Substitutions in a minibinder against a NUDIX hydrolase

The target is a NUDIX family hydrolase from Lachnospiraceae.

Target sequence: MKEVYNNGFYQVFDEKGRIRIESVNGGTVVVPVTAEGKYIVLKIYRPNLQKIMLEFPRGFLEPGEEPEAGARRELMEEIAGTGDEFISLGTATLDSGISGTANHFFLCRNASCDVTRLQEEEGIKELLFLGEEEMKAYIRGGEIMDSFTIVGFAKALVFTEDQLQY

Starting minibinder: MSEAERRDARIRELLTEAERLVEERDALAEAGRLSPRLAAEFAAQLLPALSQAGKLIKYSEDAAVYKQWRKFGRRNFN

Folding the sequences together gives this model.
């Protein structure tokens, strides 16, 4: 395995002609759910697609940062958000043919935020507050097409209290 | 300036230049004026600058430098 490029965010490896792309520190996705059962979804501009995407908050971990700490930090940085609990929903890879990077997913219960403190210079334009059926409809209709967001929602849907040991 | 201060200044310089290049490239793309040749010229400048910043950031202890670097990554790679 040979690293052929590294920009501090992503590493590219050449494994005998097979390319692997990994994030340097990994990342987290937060599924923030308000006390009223609404999912907090960002409207964020993505230059690579030249469009507004509907996404759950996410970001890279810092070196040595625990995944839950990263999830809390990202939610606070992006929308001044907090919540009562950050519950691990496990990990997922989003393109196993190219990358083995596991992304850490957290359910944030009783989430709150401050819509007046959005990180607009990072492309975040506004927030949506969507109920479970609205999330399903947006995914079905293609308004939500971001894989991190779809996976996070699916993980939250199958989450049960029995998975916690309290 | 100390070695740490010179390193952090270099990281800021590299990121500021990368930000400028990305803004120019994206504006040309949006205007339909980003030819394959121009895109390659931007890449030739961006890739080395980002690789160098990525090597240096591992040693930075300056919170503001780290914040600038993470912001660039979120905006462009996340």
């Amino acid at each position: 395995m040979k690293e052929v490029y590294n920009n501090g965010f992503y590493q590219v490896f050449d494994e005998k002609g097979r390319i692997r792309i990994e994030s340097v520190n990994g990342g987290t996705v937060v599924v923030p759910v308000t006390a009223e059962g609404k999912y907090i979804v960002l409207k964020i501009y993505r230059p690579n697609l030249q469009k507004i995407m509907l996404e759950f908050p996410r970001g890279f971990l810092e070196p040595g940062e625990e995944p839950e700490a990263g999830a809390r930090r990202e939610l606070m940085e992006e929308i001044a958000g907090t919540g009562d609990e950050f519950i691990s929903l496990g990990t997922a890879t989003l393109d196993s043919g190219i990358s083995g990077t596991a992304n850490h997913f957290f359910l944030c219960r009783n989430a709150s935020c401050d819509v007046t403190r959005l990180q607009e210079e990072e492309g975040i334009k506004e927030l949506l507050f969507l109920g479970e059926e609205e999330m399903k409809a947006y995914i079905r209709g293609g308004e939500i097409m971001d894989s991190f967001t779809i996976v996070g929602f699916a993980k939250a849907l199958v989450f049960t209290e029995d998975q916690l040991q309290y | 300036m100390s070695e740490a201060e010179r390193r952090d200044a270099r990281i800021r310089e590299l990121l500021t230049e990368a930000e400028r290049l990305v803004e120019e490239r994206d504006a040309l793309a949006e205007a339909g004026r980003l030819s394959p040749r121009l895109a390659a010229e931007f890449a030739a400048q961006l890739l080395p600058a980002l690789s160098q910043a990525g090597k240096l950031i591992k040693y930075s202890e300056d919170a503001a430098v780290y914040k600038q670097w993470r912001k660039f990554g979120r905006r462009n790679f996340n």

All structures and binding effects described here are computed predictions, with nothing measured at the bench.

1. Briefly: what do the binder substitutions A29E, L47R and S51Y do to binding? Result: They are predicted to impair it, so the starting design remains the baseline. In that design, L47 and S51 on helix 2 hold the target's Y5 and N6 through packing and backbone hydrogen bonds, while A29 on helix 1 grazes target Q50. The variant cannot be placed reliably on the target. Longer, bulkier side chains may spoil the close fit of helix 2, but no single substitution can be blamed.

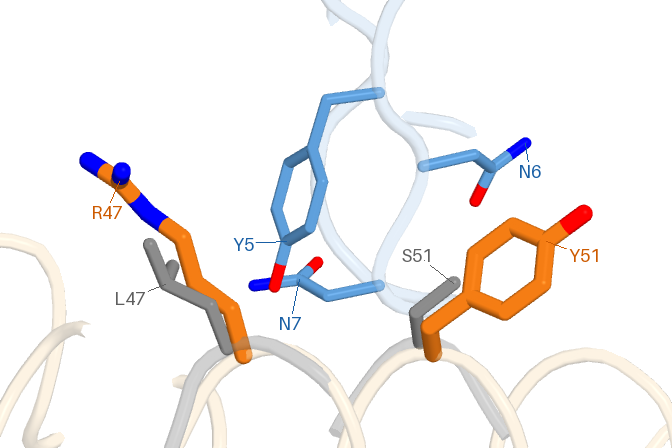
S51Y and L47R laid onto the earlier design's pose near target Y5, N6 and N7, with old side chains gray, new ones orange and target residues blue. The close-ups each come from a single predicted structure, whose polar contacts are dashed; the text follows the consensus of the predictions, so the two can differ.

2. Would D26M with R75Y hurt the binder's grip on the target? Result: Yes, the pair is expected to weaken binding. In the baseline, D26 on helix 1 only brushes target P47, and R75 on helix 3 does the same to target E121. Such light contacts do little to explain the loss, and the variant has no dependable pose to inspect. Both charged residues stay.

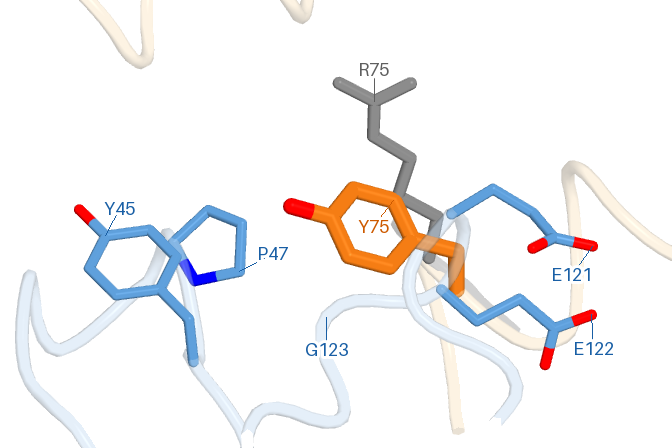
R75Y with target Y45, P47, E121 and E122.

3. Could L50D boost the binder's affinity? Result: No, it is predicted to reduce binding sharply. Binder L50 sits on helix 2, just within reach of target Y5 and N7. With aspartate there, no convincing bound arrangement emerges. A carboxylate is costly to strip of water, and these target residues offer no positive charge in return, which may be why such a lightly used position reacts so strongly.

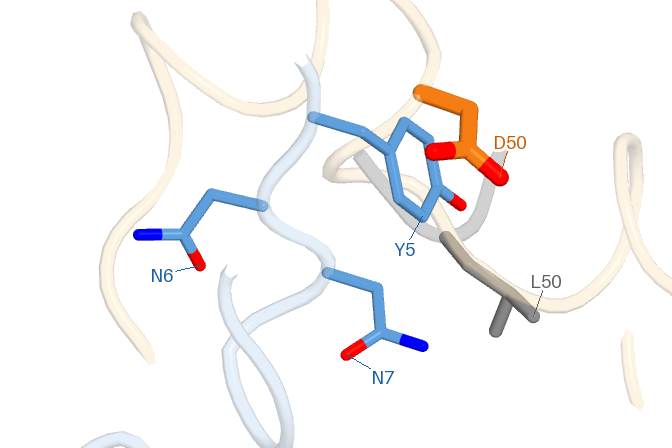
L50D laid onto the earlier design's pose beside target Y5, N6 and N7.

4. What is the expected affinity change for R74Y? Result: A decrease. From helix 3, binder R74 forms salt bridges with target E74 and E78 and lies against the latter. Tyrosine is also large, but it has no positive charge to offer these glutamates. Losing that pairing is the likely cause, although the variant's placement is too uncertain to show what the ring does. The baseline is unchanged.

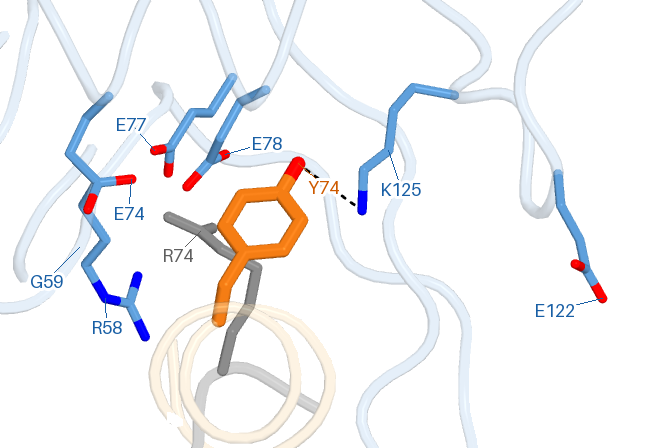
R74Y among target R58, E74, E77, E78 and E122.

5. True or false: relative to the baseline, L50T, Y66R and K71S together would favor binding. Result: True in the prediction, and this variant becomes the baseline. Binder T50 gains a hydrogen bond to the backbone of target N7. On helix 3, R66 replaces the tyrosine's packing against target E62 and P63 with a salt bridge to E62. Binder S71 gives up the lysine's salt bridge to target E121 and hydrogen bonds to neighboring E122. The new polar contacts plausibly outweigh those lost, though this step cannot divide the credit.

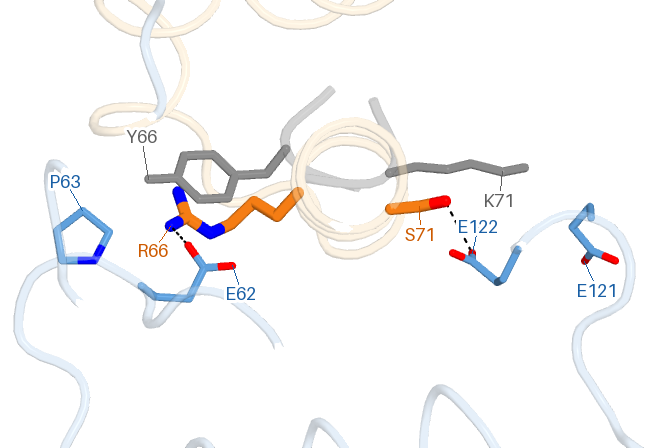
Y66R and K71S with target E62, P63, E121 and E122.

6. Does combining E30A, R66L and S71K improve binding? Result: No, it is a predicted regression. Each substitution removes a polar contact. Alanine at position 30 cannot keep the glutamate's hydrogen bond to target Y45, and leucine at 66 cannot form the salt bridge to target E62. Lysine at 71 loses the serine's bond to target E122 and finds no lasting partner. Any of these losses could contribute, and all three substitutions are dropped.

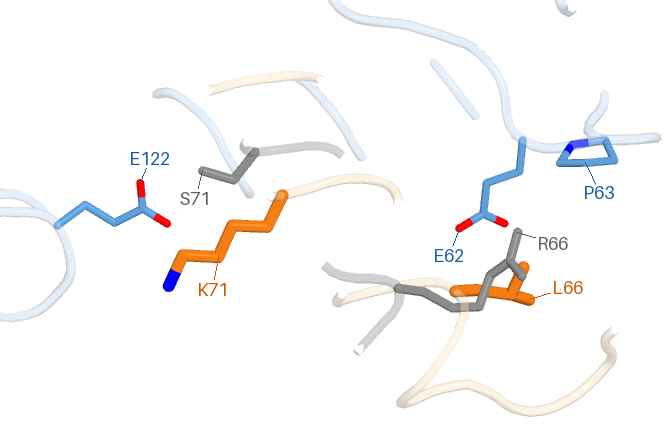
R66L and S71K near target E62, P63 and E122.

7. In short, how do R70Q and S71K affect binding? Result: They impair it in the model. Binder R70 on helix 3 forms salt bridges with target E62 and E77, despite lying near the positive target R73. Glutamine relieves that repulsion and hydrogen bonds to the backbone of target F60, but surrenders the bridges. Meanwhile, binder K71 again loses the hydrogen bond to target E122. The exchange seems a poor one, though either substitution could be responsible.

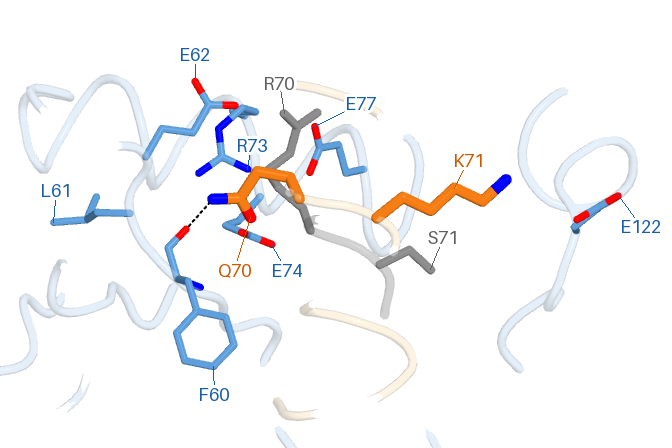
R70Q and S71K with target F60, E62, R73, E77 and E122.

8. Would N78F loosen the binder's hold? Result: No, it is predicted to strengthen it, and F78 joins the baseline. This is the binder's last residue, just past helix 3. As asparagine, it hydrogen bonds to target R46 and R58 and rests against target F60. Phenylalanine has backbone hydrogen bonds to both arginines and nestles among target G27, R58, G59, F60 and F148. The ring appears to fill a pocket that asparagine leaves partly empty: glycines let a flat group approach closely, and aromatic neighbors supply nonpolar surface.

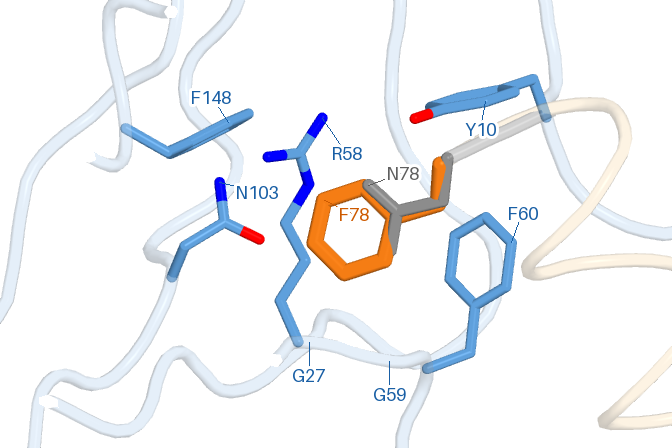
N78F among target G27, R58, G59, F60 and F148.

9. Could F42Y with A49V boost affinity for the target? Result: Yes, a gain is predicted, and both are carried forward. Neither helix 2 position makes a sustained contact with the target, before or after. Elsewhere, binder A29 settles against target Q50, while binder N76 and F77 lose contacts with target N48 and F60, respectively. These shifts do not explain the gain. An effect on how the binder's own helices sit together is possible, but remains a guess.

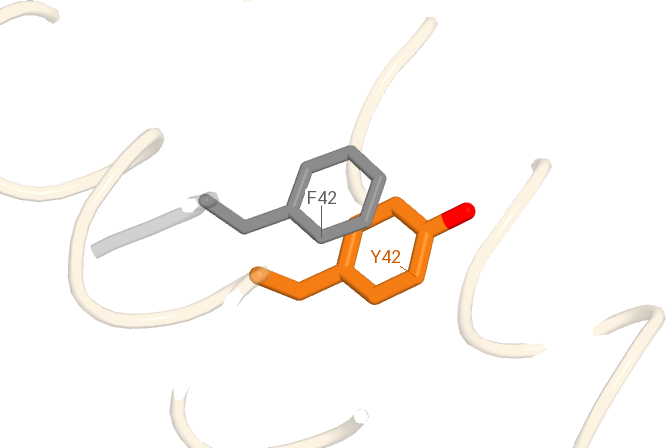
F42Y on the binder, with no target residue close enough to be drawn.

10. What affinity change is expected from S71N, R74E and R75H? Result: A decrease. In the baseline, binder R74 makes salt bridges to target E78 and E122. A glutamate in its place finds new contacts with target G59 and F60, but brings negative charge close to the target's E74 and E78. Binder N71 loses the hydrogen bond to target E122, and binder H75 leaves target E121 and E122 for P47. The charge reversal is a reasonable suspect, in line with step 4, but it is not isolated here.

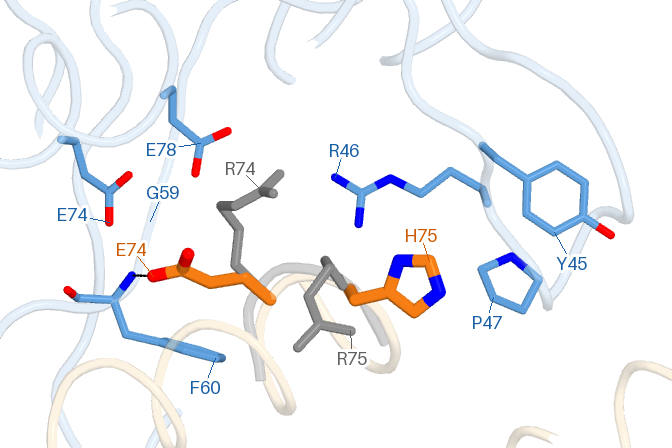
R74E and R75H with target P47, G59, F60, E74 and E78.

11. True or false: the reversion F78N would favor binding over the baseline. Result: False; it is predicted to disfavor binding strongly. Asparagine still hydrogen bonds to target R46 and R58 and touches target F60, but the ring's packing against target G27, G59, N103 and F148 disappears. New salt bridges from binder R74 and R75 do not make up the difference. This supports the idea from step 8 that filling the pocket matters.

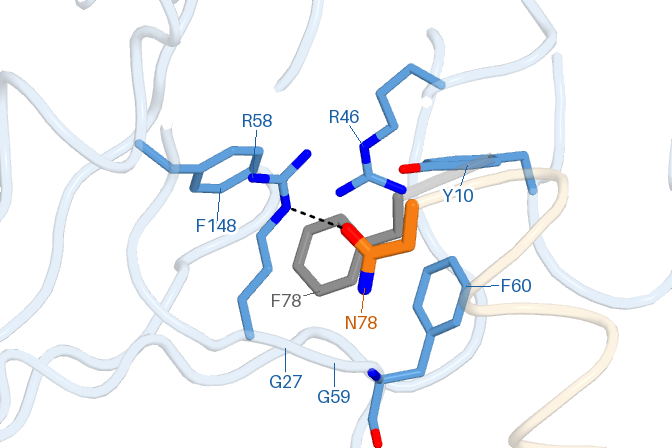
F78N with target G27, R46, R58, G59, F60 and F148.

12. Does F78Q represent an improvement in binding? Result: No, the model gives a large regression. Glutamine is longer than asparagine and lies along target R58, G59 and F60. It still misses target G27, N103 and F148, and the backbone hydrogen bond to target R46 goes too. A flexible polar amide seems a poor stand-in for a broad nonpolar ring, so the baseline keeps F78.

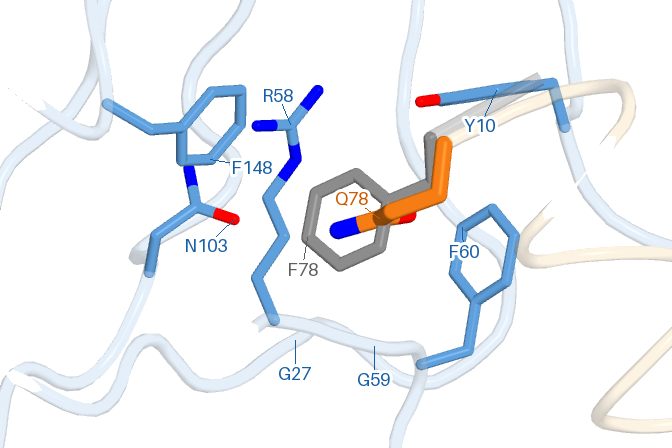
F78Q with target G27, R58, G59, F60, N103 and F148.

13. Briefly: what happens to binding with R66K and F77T? Result: It is predicted to fall steeply. Lysine at 66 preserves the arginine's packing and salt bridge with target E62. At the end of helix 3, threonine still touches target F9 and Y10, but the backbone hydrogen bond to Y10 is lost, and binder F78 slips away from target N103. The contacts point toward F77T, whose small side chain probably covers these aromatics poorly, although neither substitution is tested alone.

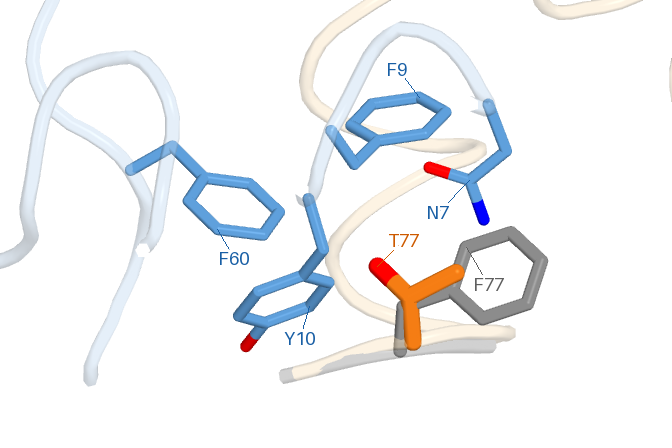
F77T beside target N7, F9, Y10 and F60.

14. Would R66L with S71K hurt the binder's grip? Result: Yes, weaker binding is expected. This repeats step 6 on the newer baseline, without E30A. Binder K71 now does form a salt bridge with target E121, in place of the serine's hydrogen bond to target E122. Binder L66, however, merely skims target E62, and the arginine's salt bridge is gone. The pair is therefore unfavorable in the model even when the lysine finds a partner.

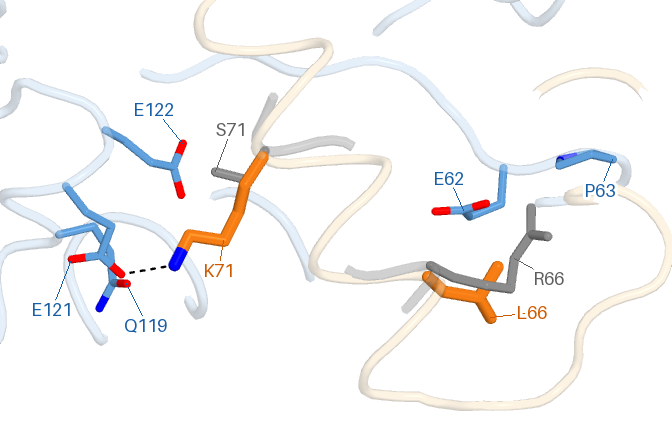
S71K and R66L with target E62, P63, E121 and E122.

15. Could T50L raise the binder's affinity? Result: No, predicted binding stays about level, and T50 is kept. Threonine hydrogen bonds to the backbone of target N7, whereas leucine packs against that residue, and the two interactions seem interchangeable. The trouble in step 3 thus probably lies with aspartate itself, since leucine can be spared. It also hints that the gain in step 5 owes more to Y66R, K71S or both, though the baseline has changed since then.

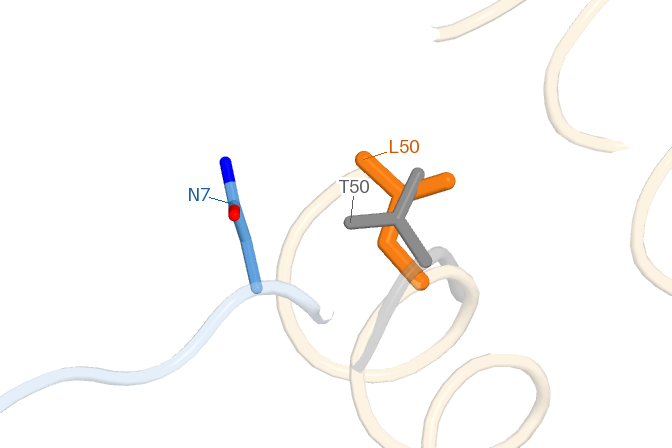
T50L next to target N7.

16. What is the expected change in affinity for S51D? Result: A decrease. Binder S51 hydrogen bonds to the backbone of target N6, which aspartate scarcely reaches. Its helix 2 neighbors L47 and T50 also lose their contacts with target N7. Serine's small hydroxyl can donate a hydrogen bond and a charged carboxylate cannot, which may be why this whole stretch of contact loosens. Serine stays.

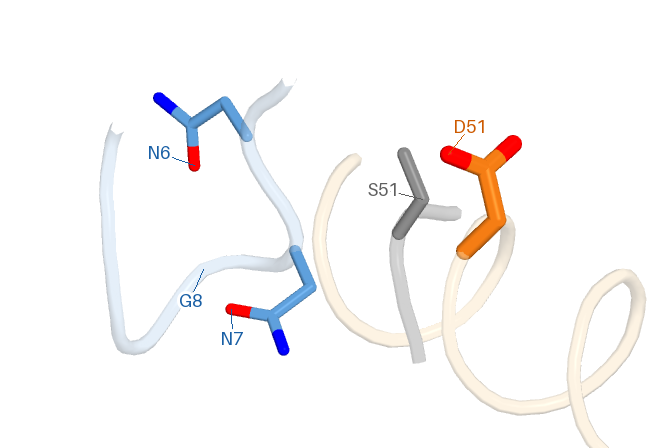
S51D beside target N6, N7 and G8.

17. True or false: relative to the baseline, R70Y would favor binding. Result: False; it is predicted to disfavor it. Tyrosine rests against target F60 and E62 and removes the like-charge approach to target R73, but it forfeits the arginine's salt bridges to target E62 and E77. Together with the glutamine in step 7, this suggests that positive charge is worth more here than a neutral contact.

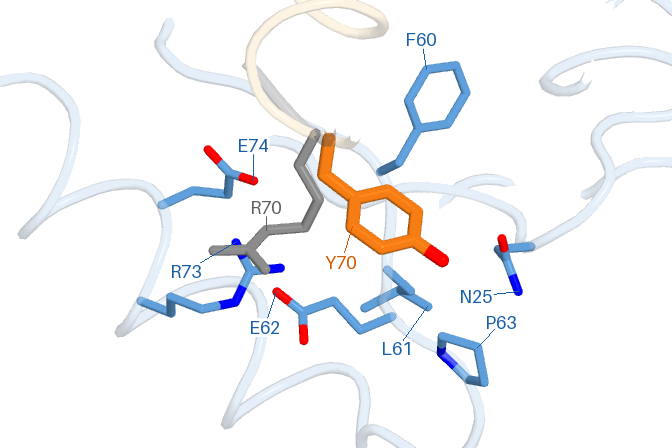
R70Y with target F60, E62, P63 and R73.

The best design is the baseline reached in step 9. It carries F42Y, A49V, L50T, Y66R, K71S and N78F, has a confidently modelled interface, and is predicted to bind far better than the starting design.

Final sequence: MSEAERRDARIRELLTEAERLVEERDALAEAGRLSPRLAAEYAAQLLPVTSQAGKLIKYSEDAAVRKQWRSFGRRNFF

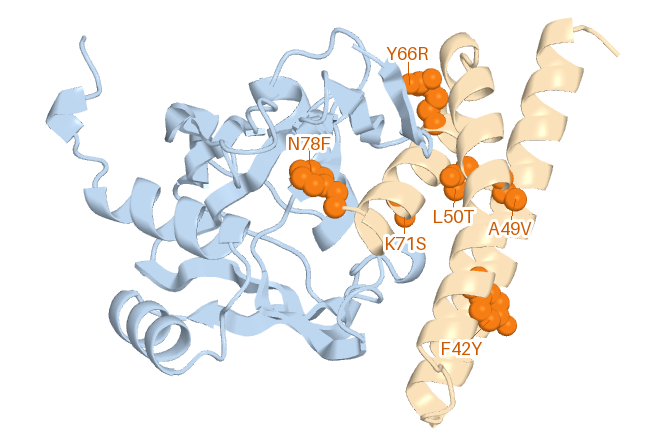
The whole final complex, with the target pale blue, the binder pale orange and side chains that differ from the start as orange spheres.

What does this target want from a binder? The predictions most clearly favor an aromatic end to the chain. Binder F78 fills the pocket lined by target G27, R58, G59, F60, N103 and F148, where either polar amide is very costly. Beside it, binder F77 covers target F9 and Y10 and also looks worth keeping, though that evidence comes from a paired substitution.

Along helix 3, the predictions favor positive side chains facing the target's glutamates: binder R70 for target E62 and E77, and binder R74 for target E78 and E122. Tyrosine is a poor replacement at either position. Binder R66, S71 and R75 add polar contacts to the same acidic surface, but are only ever changed alongside other residues.

On helix 2, the predictions favor uncharged residues against target Y5, N6 and N7, with serine at binder position 51 and either threonine or leucine at 50. Binder Y42 and V49 help as a pair, for reasons the contacts do not reveal. The changes to avoid are aspartate at 50 or 51, loss of positive charge at 70 or 74, and trading the terminal ring for a polar side chain.